User: How does the starting design sit on its target, the LpdD-like chaperone-like domain-containing protein from Paucilactobacillus wasatchensis?

Target: MNVVVRFNVTKENYTMTAEVRTVGPDLTITVTGGDNPHVGTITAITDGTDFQTIQYPSHDGRLHKDNFISERIARQIQHHLTGSATVMAGVHVNHITKKQIAAAAPMSDNLAKQINDWLQQHPIEVKQPIYYGKNEQPH

Starting binder: SLNFTDEEIEAMKKEFAERMDKYDEPDGFEILDIVINAALKYRNGGKEPEDISDYSPLLTSEEIEELVEIKMDYYENQ

Here is the predicted structure of the unmutated complex.
């Protein structure tokens, strides 16, 4: 059964929200927050691989750096995965302060902890394919 | 802790300035990218880190906060 759950963290007057969706054994995770939520980066990972990240160009042509969030979370959830995970991130705070910039690290770690706690409490069952037996024939 | 020497801190401040000059007005995550990559360069013997998988998980939240303070204190108070 596919499930959607949301986790929040608030520090320095802004909020990051992680929406976690199960797709069979796999996860999609979308982290948004601040004044202009978006998807700037995508990080793909499995338990047995290093992550790979795609960074989209922003309006001014520079690559989004939300991979700080998507990679930091992907790395921390990796060993709890039963399949793949796709971690998307897009957080923008208008007139961001020094304290808000620094808060992105503990906020990302907090979201990763909430996700890992949830995965441990809700183990994802991996179904095996059903095949015909050697002596079974479809009618 | 980061345990950078005074010489390394001064080199990182120069590196922050050089990287910041590439931007008209960097956003917060661009600033994080700048401070982290400059610090990892000096931890990696002055070489750019090889790929994206080498970076963010190696620094604690406390280390990242320290780097942001070094960078922002230098520019805001100069």
């Amino acid at each position: 059964m596919n499930v959607v759950v949301r986790f929040n963290v608030t520090k320095e007057n802004y909020t990051m929200t992680a929406e976690v969706r199960t797709v069979g054994p796999d996860l999609t995770i979308t982290v948004t927050g601040g004044d202009n939520p978006h998807v700037g980066t995508i990080t793909a990972i499995t338990d047995g691989t290093d992550f790979q990240t795609i960074q989209y160009p922003s309006h001014d042509g520079r690559l989004h750096k939300d991979n700080f969030i998507s990679e930091r979370i992907a790395r921390q959830i990796q060993h709890h995965l039963t399949g793949s995970a796709t971690v998307m991130a897009g957080v923008h705070v208008n007139h961001i302060t020094k304290k808000q910039i620094a808060a992105a690290a503990p906020m990302s770690d907090n979201l990763a902890k909430q996700i890992n706690d949830w995965l441990q409490q809700h183990p994802i069952e991996v179904k095996q394919p059903i095949y015909y037996g050697k002596n079974e024939q479809p009618h | 802790s980061l345990n950078f020497t005074d010489e390394e801190i001064e080199a990182m401040k120069k590196e922050f300035a050089e990287r910041m000059d590439k931007y008209d007005e960097p956003d917060g995550f661009e600033i994080l990218d700048i401070v982290i990559n400059a610090a990892l360069k000096y931890r990696n013997g002055g070489k750019e880190p090889e790929d994206i998988s080498d970076y963010s998980p190696l620094l604690t939240s406390e280390e990242i906060e320290e780097l942001v303070e070094i960078k922002m204190d230098y520019y805001e108070n100069q």

Advisor: The structures here are computer models, and every binding outcome is predicted from them rather than measured. This 78-residue minibinder sets its second and third helices against a hydrophobic patch around the target's Phe68, Ile101 and Ala105. Its acidic side chains pair with target Arg62, Lys65 and Lys98, and the loop between those helices meets target Arg72.

User: The first trial changes the binder's glycine 28 to valine, glutamate 30 to aspartate, serine 61 to tyrosine and aspartate 73 to glutamine. Glu30 pairs with target Arg62, and Ser61 rests on target Ala105 and Pro106. What happens?

Advisor: A large loss is predicted, with no reliable bound structure. Tyrosine may crowd a close contact, but no single mutation can be blamed.

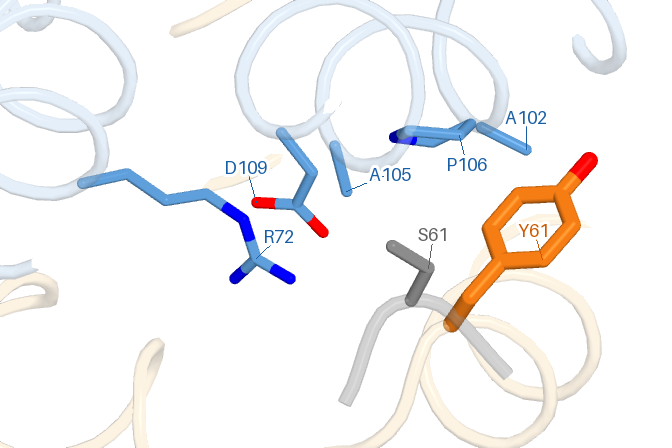
Serine 61 to tyrosine near target Ala105 and Pro106, with the old side chain gray, the new orange and target residues blue. Each close-up shows one of several predicted models, with close polar atoms joined by dashes; the text counts only contacts that most of the models share.

User: What about phenylalanine 29 to alanine, serine 56 to aspartate, leucine 59 to methionine and valine 68 to leucine? Phe29 and Val68 contact the hydrophobic patch, while the other two make backbone hydrogen bonds to target Arg72.

Advisor: These are expected to hurt badly, leaving the placement uncertain. Alanine's reduced hydrophobic surface is one possible cause.

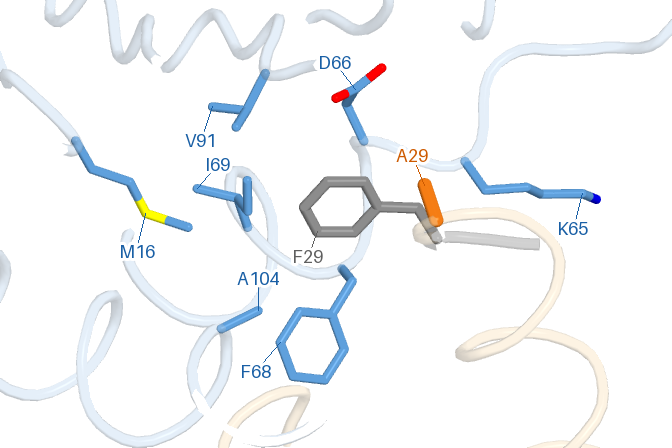
Phenylalanine 29 to alanine near target Phe68, Ile69 and Val91.

User: And glutamate 69 to aspartate, in helix 3, where it forms a salt bridge with target Lys98?

Advisor: The prediction is essentially unchanged, so the parent sequence stays. Asp69 keeps the bridge, although the binder's Glu76 loses its own to that lysine. Either acid length seems to serve.

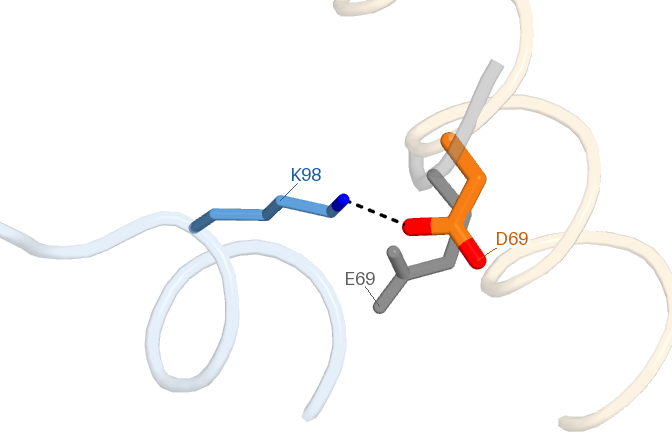
Glutamate 69 to aspartate beside target Lys98.

User: Suppose we combine phenylalanine 29 to leucine, isoleucine 52 to leucine, tyrosine 55 to phenylalanine and glutamate 62 to lysine. Only Phe29 has steady target contacts.

Advisor: That brings a large predicted loss and no dependable complex to explain it.

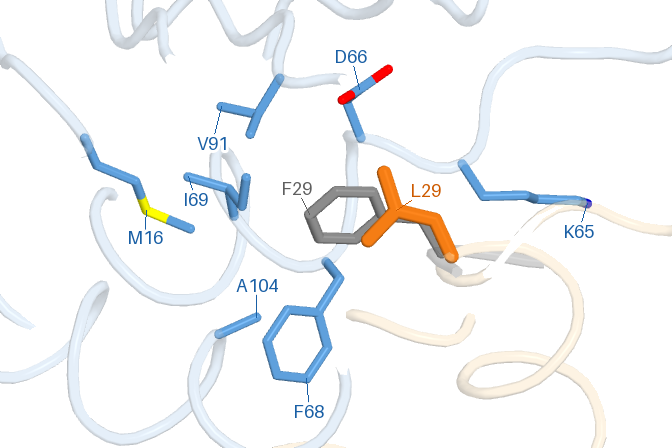
Phenylalanine 29 to leucine near target Phe68, Val91 and Ala104.

User: How about phenylalanine 29 to leucine alone? The ring, in helix 2, touches target Lys65, Phe68, Ile69, Val91 and Ala104.

Advisor: It is expected to help greatly, and this becomes the parent sequence. Leu29 touches target Lys65, Asp66 and Ile69, while the binder's Glu76 loses its bridge. Perhaps the smaller hydrophobic side chain seats the helix more comfortably. The previous loss therefore seems to involve the accompanying mutations.

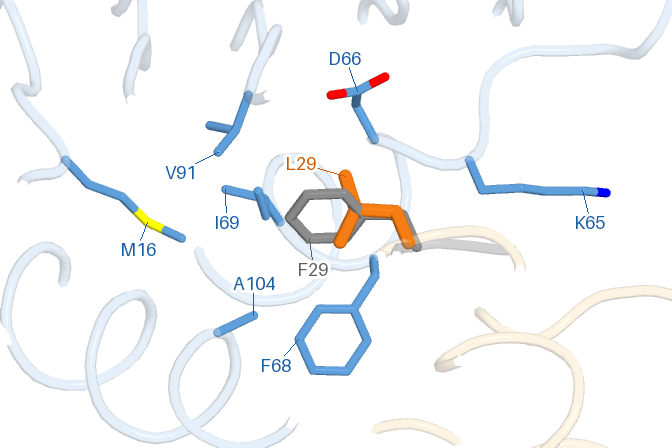
Phenylalanine 29 to leucine near target Lys65, Asp66 and Ile69.

User: What does lysine 14 to glutamate do? It sits in helix 1, without lasting target contact.

Advisor: It is expected to hurt and is dropped. Glu14 also stays clear of the target, so contacts offer no explanation.

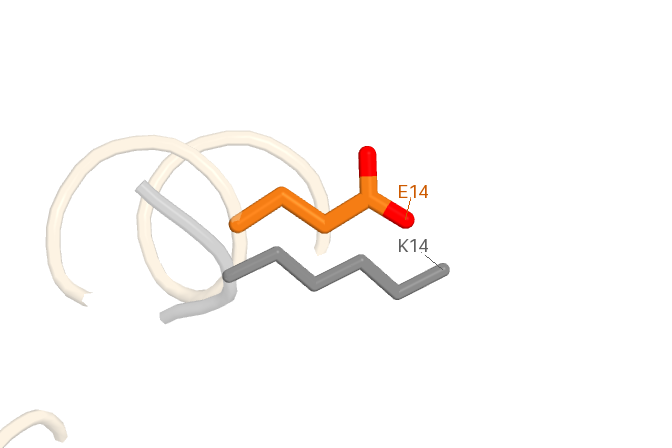
Lysine 14 to glutamate, with no target residue close enough to show.

User: And glutamate 25 to serine, at a loop residue with a backbone hydrogen bond to target Arg62?

Advisor: The predicted loss is large. Ser25 only grazes that arginine, and more distant contacts with target Phe51, Ala102 and Ala105 fall away. Glutamate may help position the loop, and with it the whole binder.

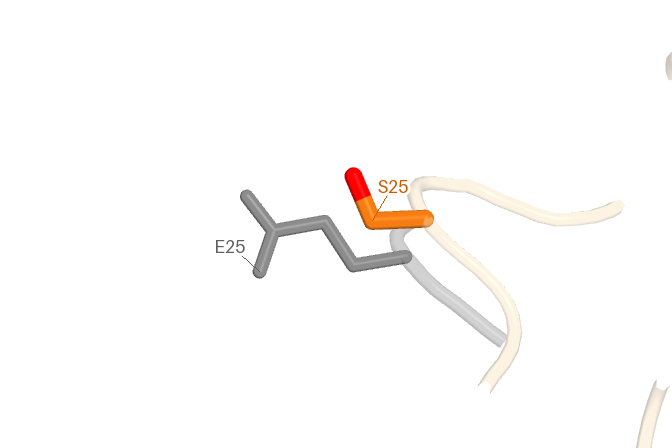
Glutamate 25 to serine, shown without target residues.

User: Consider tyrosine 23 to histidine, leucine 32 to phenylalanine, aspartate 54 to glutamate and aspartate 73 to valine. Tyr23 leans on target Arg62, Leu32 meets target Phe68 and Ile101, and Asp73 now pairs with target Lys98.

Advisor: Together they are expected to hurt severely, with no trustworthy binding arrangement. Crowding at 32 or the missing charge at 73 could contribute.

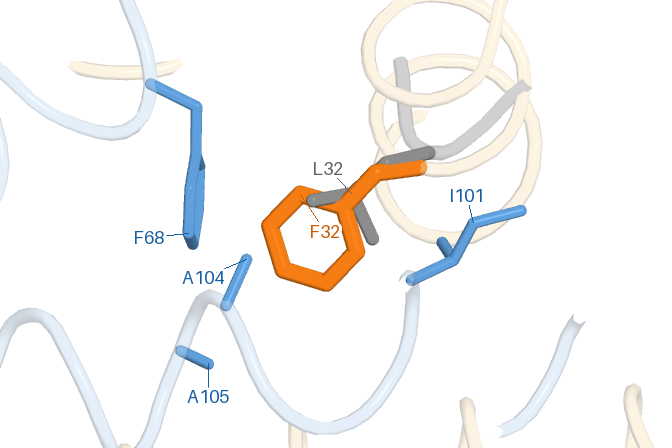
Leucine 32 to phenylalanine near target Phe68 and Ile101.

User: What about aspartate 24 to glutamine, glycine 28 to valine, leucine 29 to isoleucine and glutamate 30 to methionine? Asp24 and Glu30 engage target Arg62, Gly28 skims target Ile96 and Ile101, and Leu29 touches target Ile69.

Advisor: A large predicted loss follows, and the complex is uncertain. Removing two acids near an arginine may cost attraction, though the effects cannot be separated.

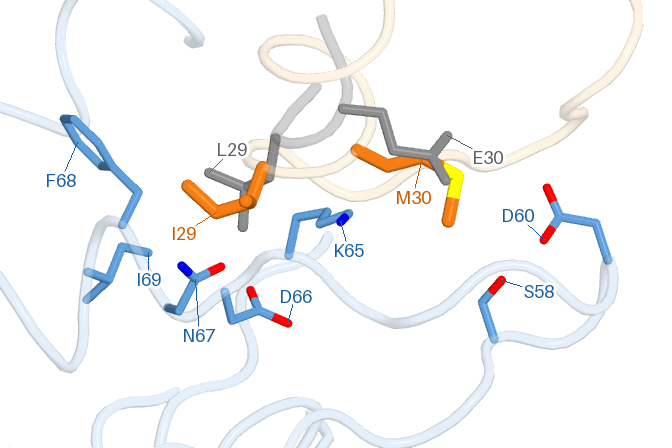
Leucine 29 to isoleucine and glutamate 30 to methionine near target Lys65 and Ile69.

User: How does proline 57 to tryptophan fare? This loop residue lies against target Arg75.

Advisor: It gives a predicted gain and joins the parent sequence. Trp57 keeps that contact and also reaches target Phe51. Its broad ring plausibly suits both an aromatic neighbor and arginine's flat, charged end.

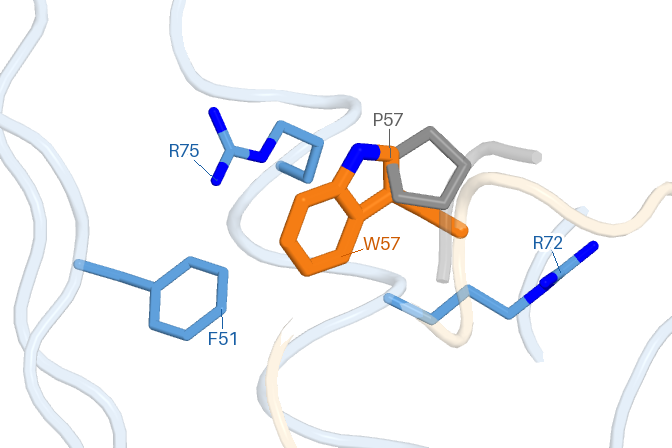
Proline 57 to tryptophan near target Phe51, Arg72 and Arg75.

User: And glutamate 30 to aspartate alone? Glu30 bridges to target Arg62 and rests against target Lys65.

Advisor: This is expected to hurt considerably, so the parent sequence stands. Asp30 keeps the arginine bridge but loses the lysine contact, and the binder's Asp33 loses its bridge to that lysine. In this setting, the shorter acid seems to leave target Lys65 poorly paired.

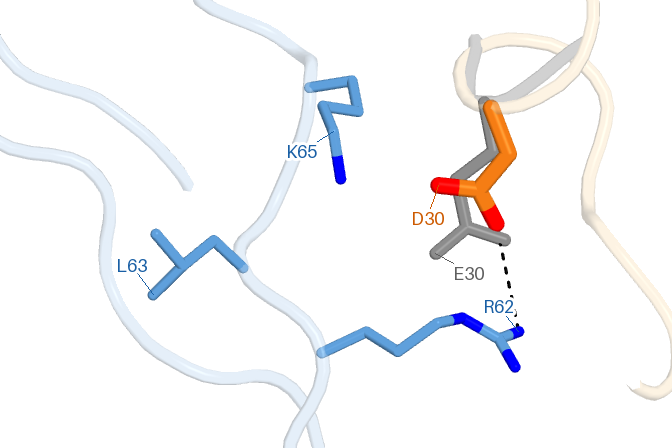
Glutamate 30 to aspartate near target Arg62 and Lys65.

User: Take aspartate 24 to arginine, aspartate 33 to histidine, glutamate 65 to lysine and glutamate 69 to tryptophan. In order, they contact target Arg62, Lys65, Ala102 and Lys98.

Advisor: The result is a large predicted loss, without a credible bound model. Removing acids and adding positive charge probably clashes with this basic surface.

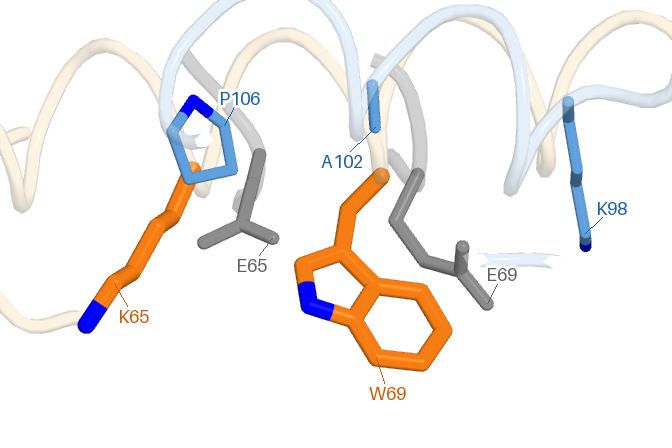
Glutamate 65 to lysine and glutamate 69 to tryptophan near target Lys98, Ala102 and Pro106.

User: What of glycine 28 to valine, glutamate 30 to glutamine, tryptophan 57 to histidine and aspartate 73 to glutamate? These residues meet target Ile101 (lightly), Arg62, Phe51 and Lys98, respectively.

Advisor: They are expected to hurt badly, and the placement is unresolved. Every set with Val28 so far has lost, which suggests limited room there, but the mutation has not been isolated.

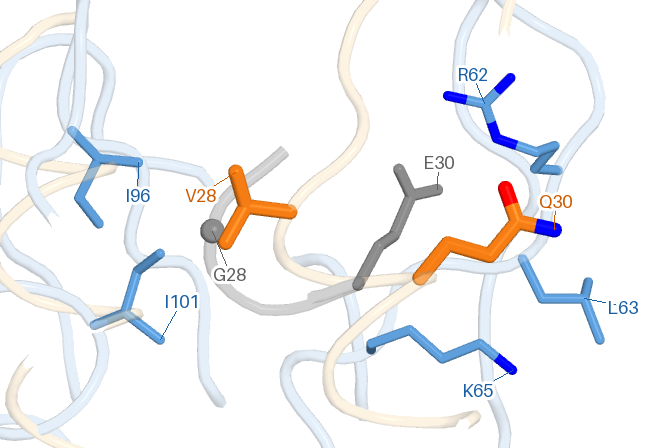
Glutamate 30 to glutamine and glycine 28 to valine near target Arg62, Lys65 and Ile101.

User: And threonine 60 to serine, just before helix 3, where it brushes target Arg72?

Advisor: A large loss is predicted. Ser60 makes the same faint contact, so the interface does not explain it. Threonine might steady the start of the helix better.

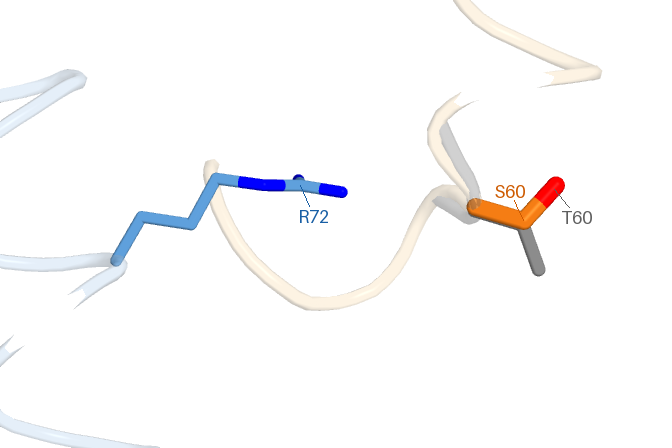
Threonine 60 to serine beside target Arg72.

User: Now combine glutamate 30 to aspartate, serine 53 to arginine, aspartate 54 to isoleucine and lysine 71 to leucine. Glu30 contacts target Arg62 and Lys65, Asp54 grazes target Phe51, and the others have no steady contact.

Advisor: The set is expected to help, and all four enter the parent sequence. Asp30 now bridges to both target Arg62 and Lys65, and Arg53 pairs with target Glu71. Ile54 only skims that glutamate, while Leu71 stays off the target. The binder's Tyr55 gains contact with target Glu71, its Leu29 meets target Phe68, and its Ser56 hydrogen-bonds to that phenylalanine's backbone. Asp33 loses its bridge, and Val68 leaves target Lys98. Since Asp30 alone was a predicted loss, its companions may shift the fit in its favor, though none can be credited individually.

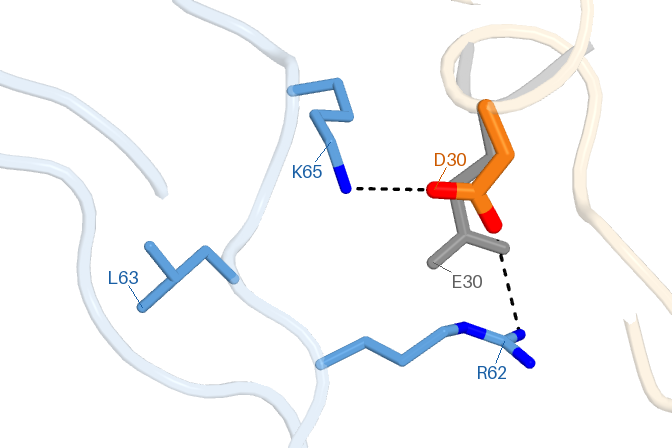
Glutamate 30 to aspartate beside target Arg62, Leu63 and Lys65.

User: What about isoleucine 64 to glutamate, in helix 3 against target Phe68 and Ala105?

Advisor: It is expected to hurt greatly. Glu64 retains both contacts and adds a salt bridge to target Arg72, but the contacts just gained by Leu29, Tyr55 and Ser56 disappear. The bridge probably cannot repay the cost of putting a charge on this hydrophobic patch.

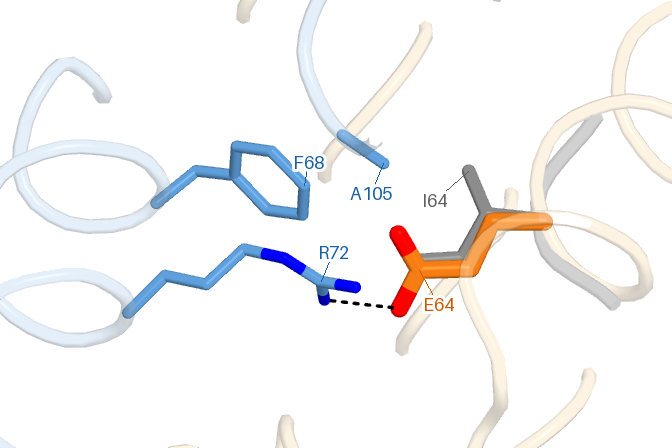
Isoleucine 64 to glutamate near target Phe68, Arg72 and Ala105.

User: And tyrosine 23 to isoleucine, leucine 32 to isoleucine, glutamate 65 to alanine and methionine 72 to glutamine? Their target partners include Arg62, Phe68, Pro106 and Ile101, respectively.

Advisor: That is a predicted loss, so the parent sequence remains. Both isoleucines keep their partners, but Ala65 loses target Pro106, Gln72 loses target Ile101, and Asp30 loses its bridge to target Lys65. Thinner packing may outweigh new contacts from Trp57 to target Phe51 and Glu76 to target Lys98.

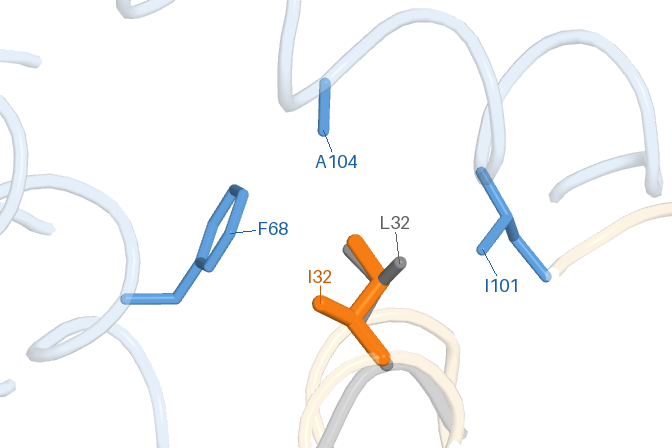
Leucine 32 to isoleucine near target Phe68, Ile101 and Ala104.

User: Which design comes out best?

Advisor: The one carrying Leu29, Asp30, Arg53, Ile54, Trp57 and Leu71, a large predicted gain over the start, with a confidently modeled interface.

Final binder: SLNFTDEEIEAMKKEFAERMDKYDEPDGLDILDIVINAALKYRNGGKEPEDIRIYSWLLTSEEIEELVEILMDYYENQ

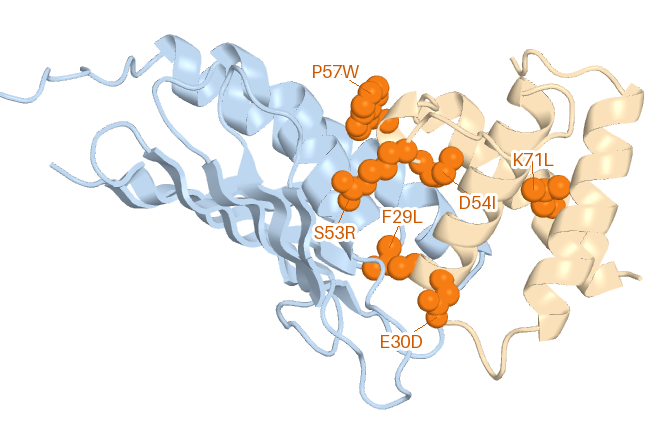
The final complex, with the target pale blue, the binder pale orange and changed side chains as orange spheres.

User: What does this target want from a binder?

Advisor: The predictions favor a hydrophobic center, with binder Leu29, Ile31, Leu32, Ile36, Ile64, Val68 and Met72 covering target Phe68 and Ile101. Leucine is preferred to phenylalanine at 29, and tryptophan to proline at 57, beside target Arg75.

Around that center they favor matched charges: an acid at 30 for target Arg62 and Lys65, its best length depending on context, and acids at 69 and 73 for target Lys98. Arg53 facing target Glu71 belongs to a favorable combination. Backbone hydrogen bonds tie binder positions 24 and 25 to target Arg62, and 56 and 59 to target Arg72.

They disfavor a charge at 64, serine at 25 or 60, and glutamate at 14. Less certainly, since these changes come only in groups, they argue against bulk at 28 and against removing the acids that face the target's basic rim.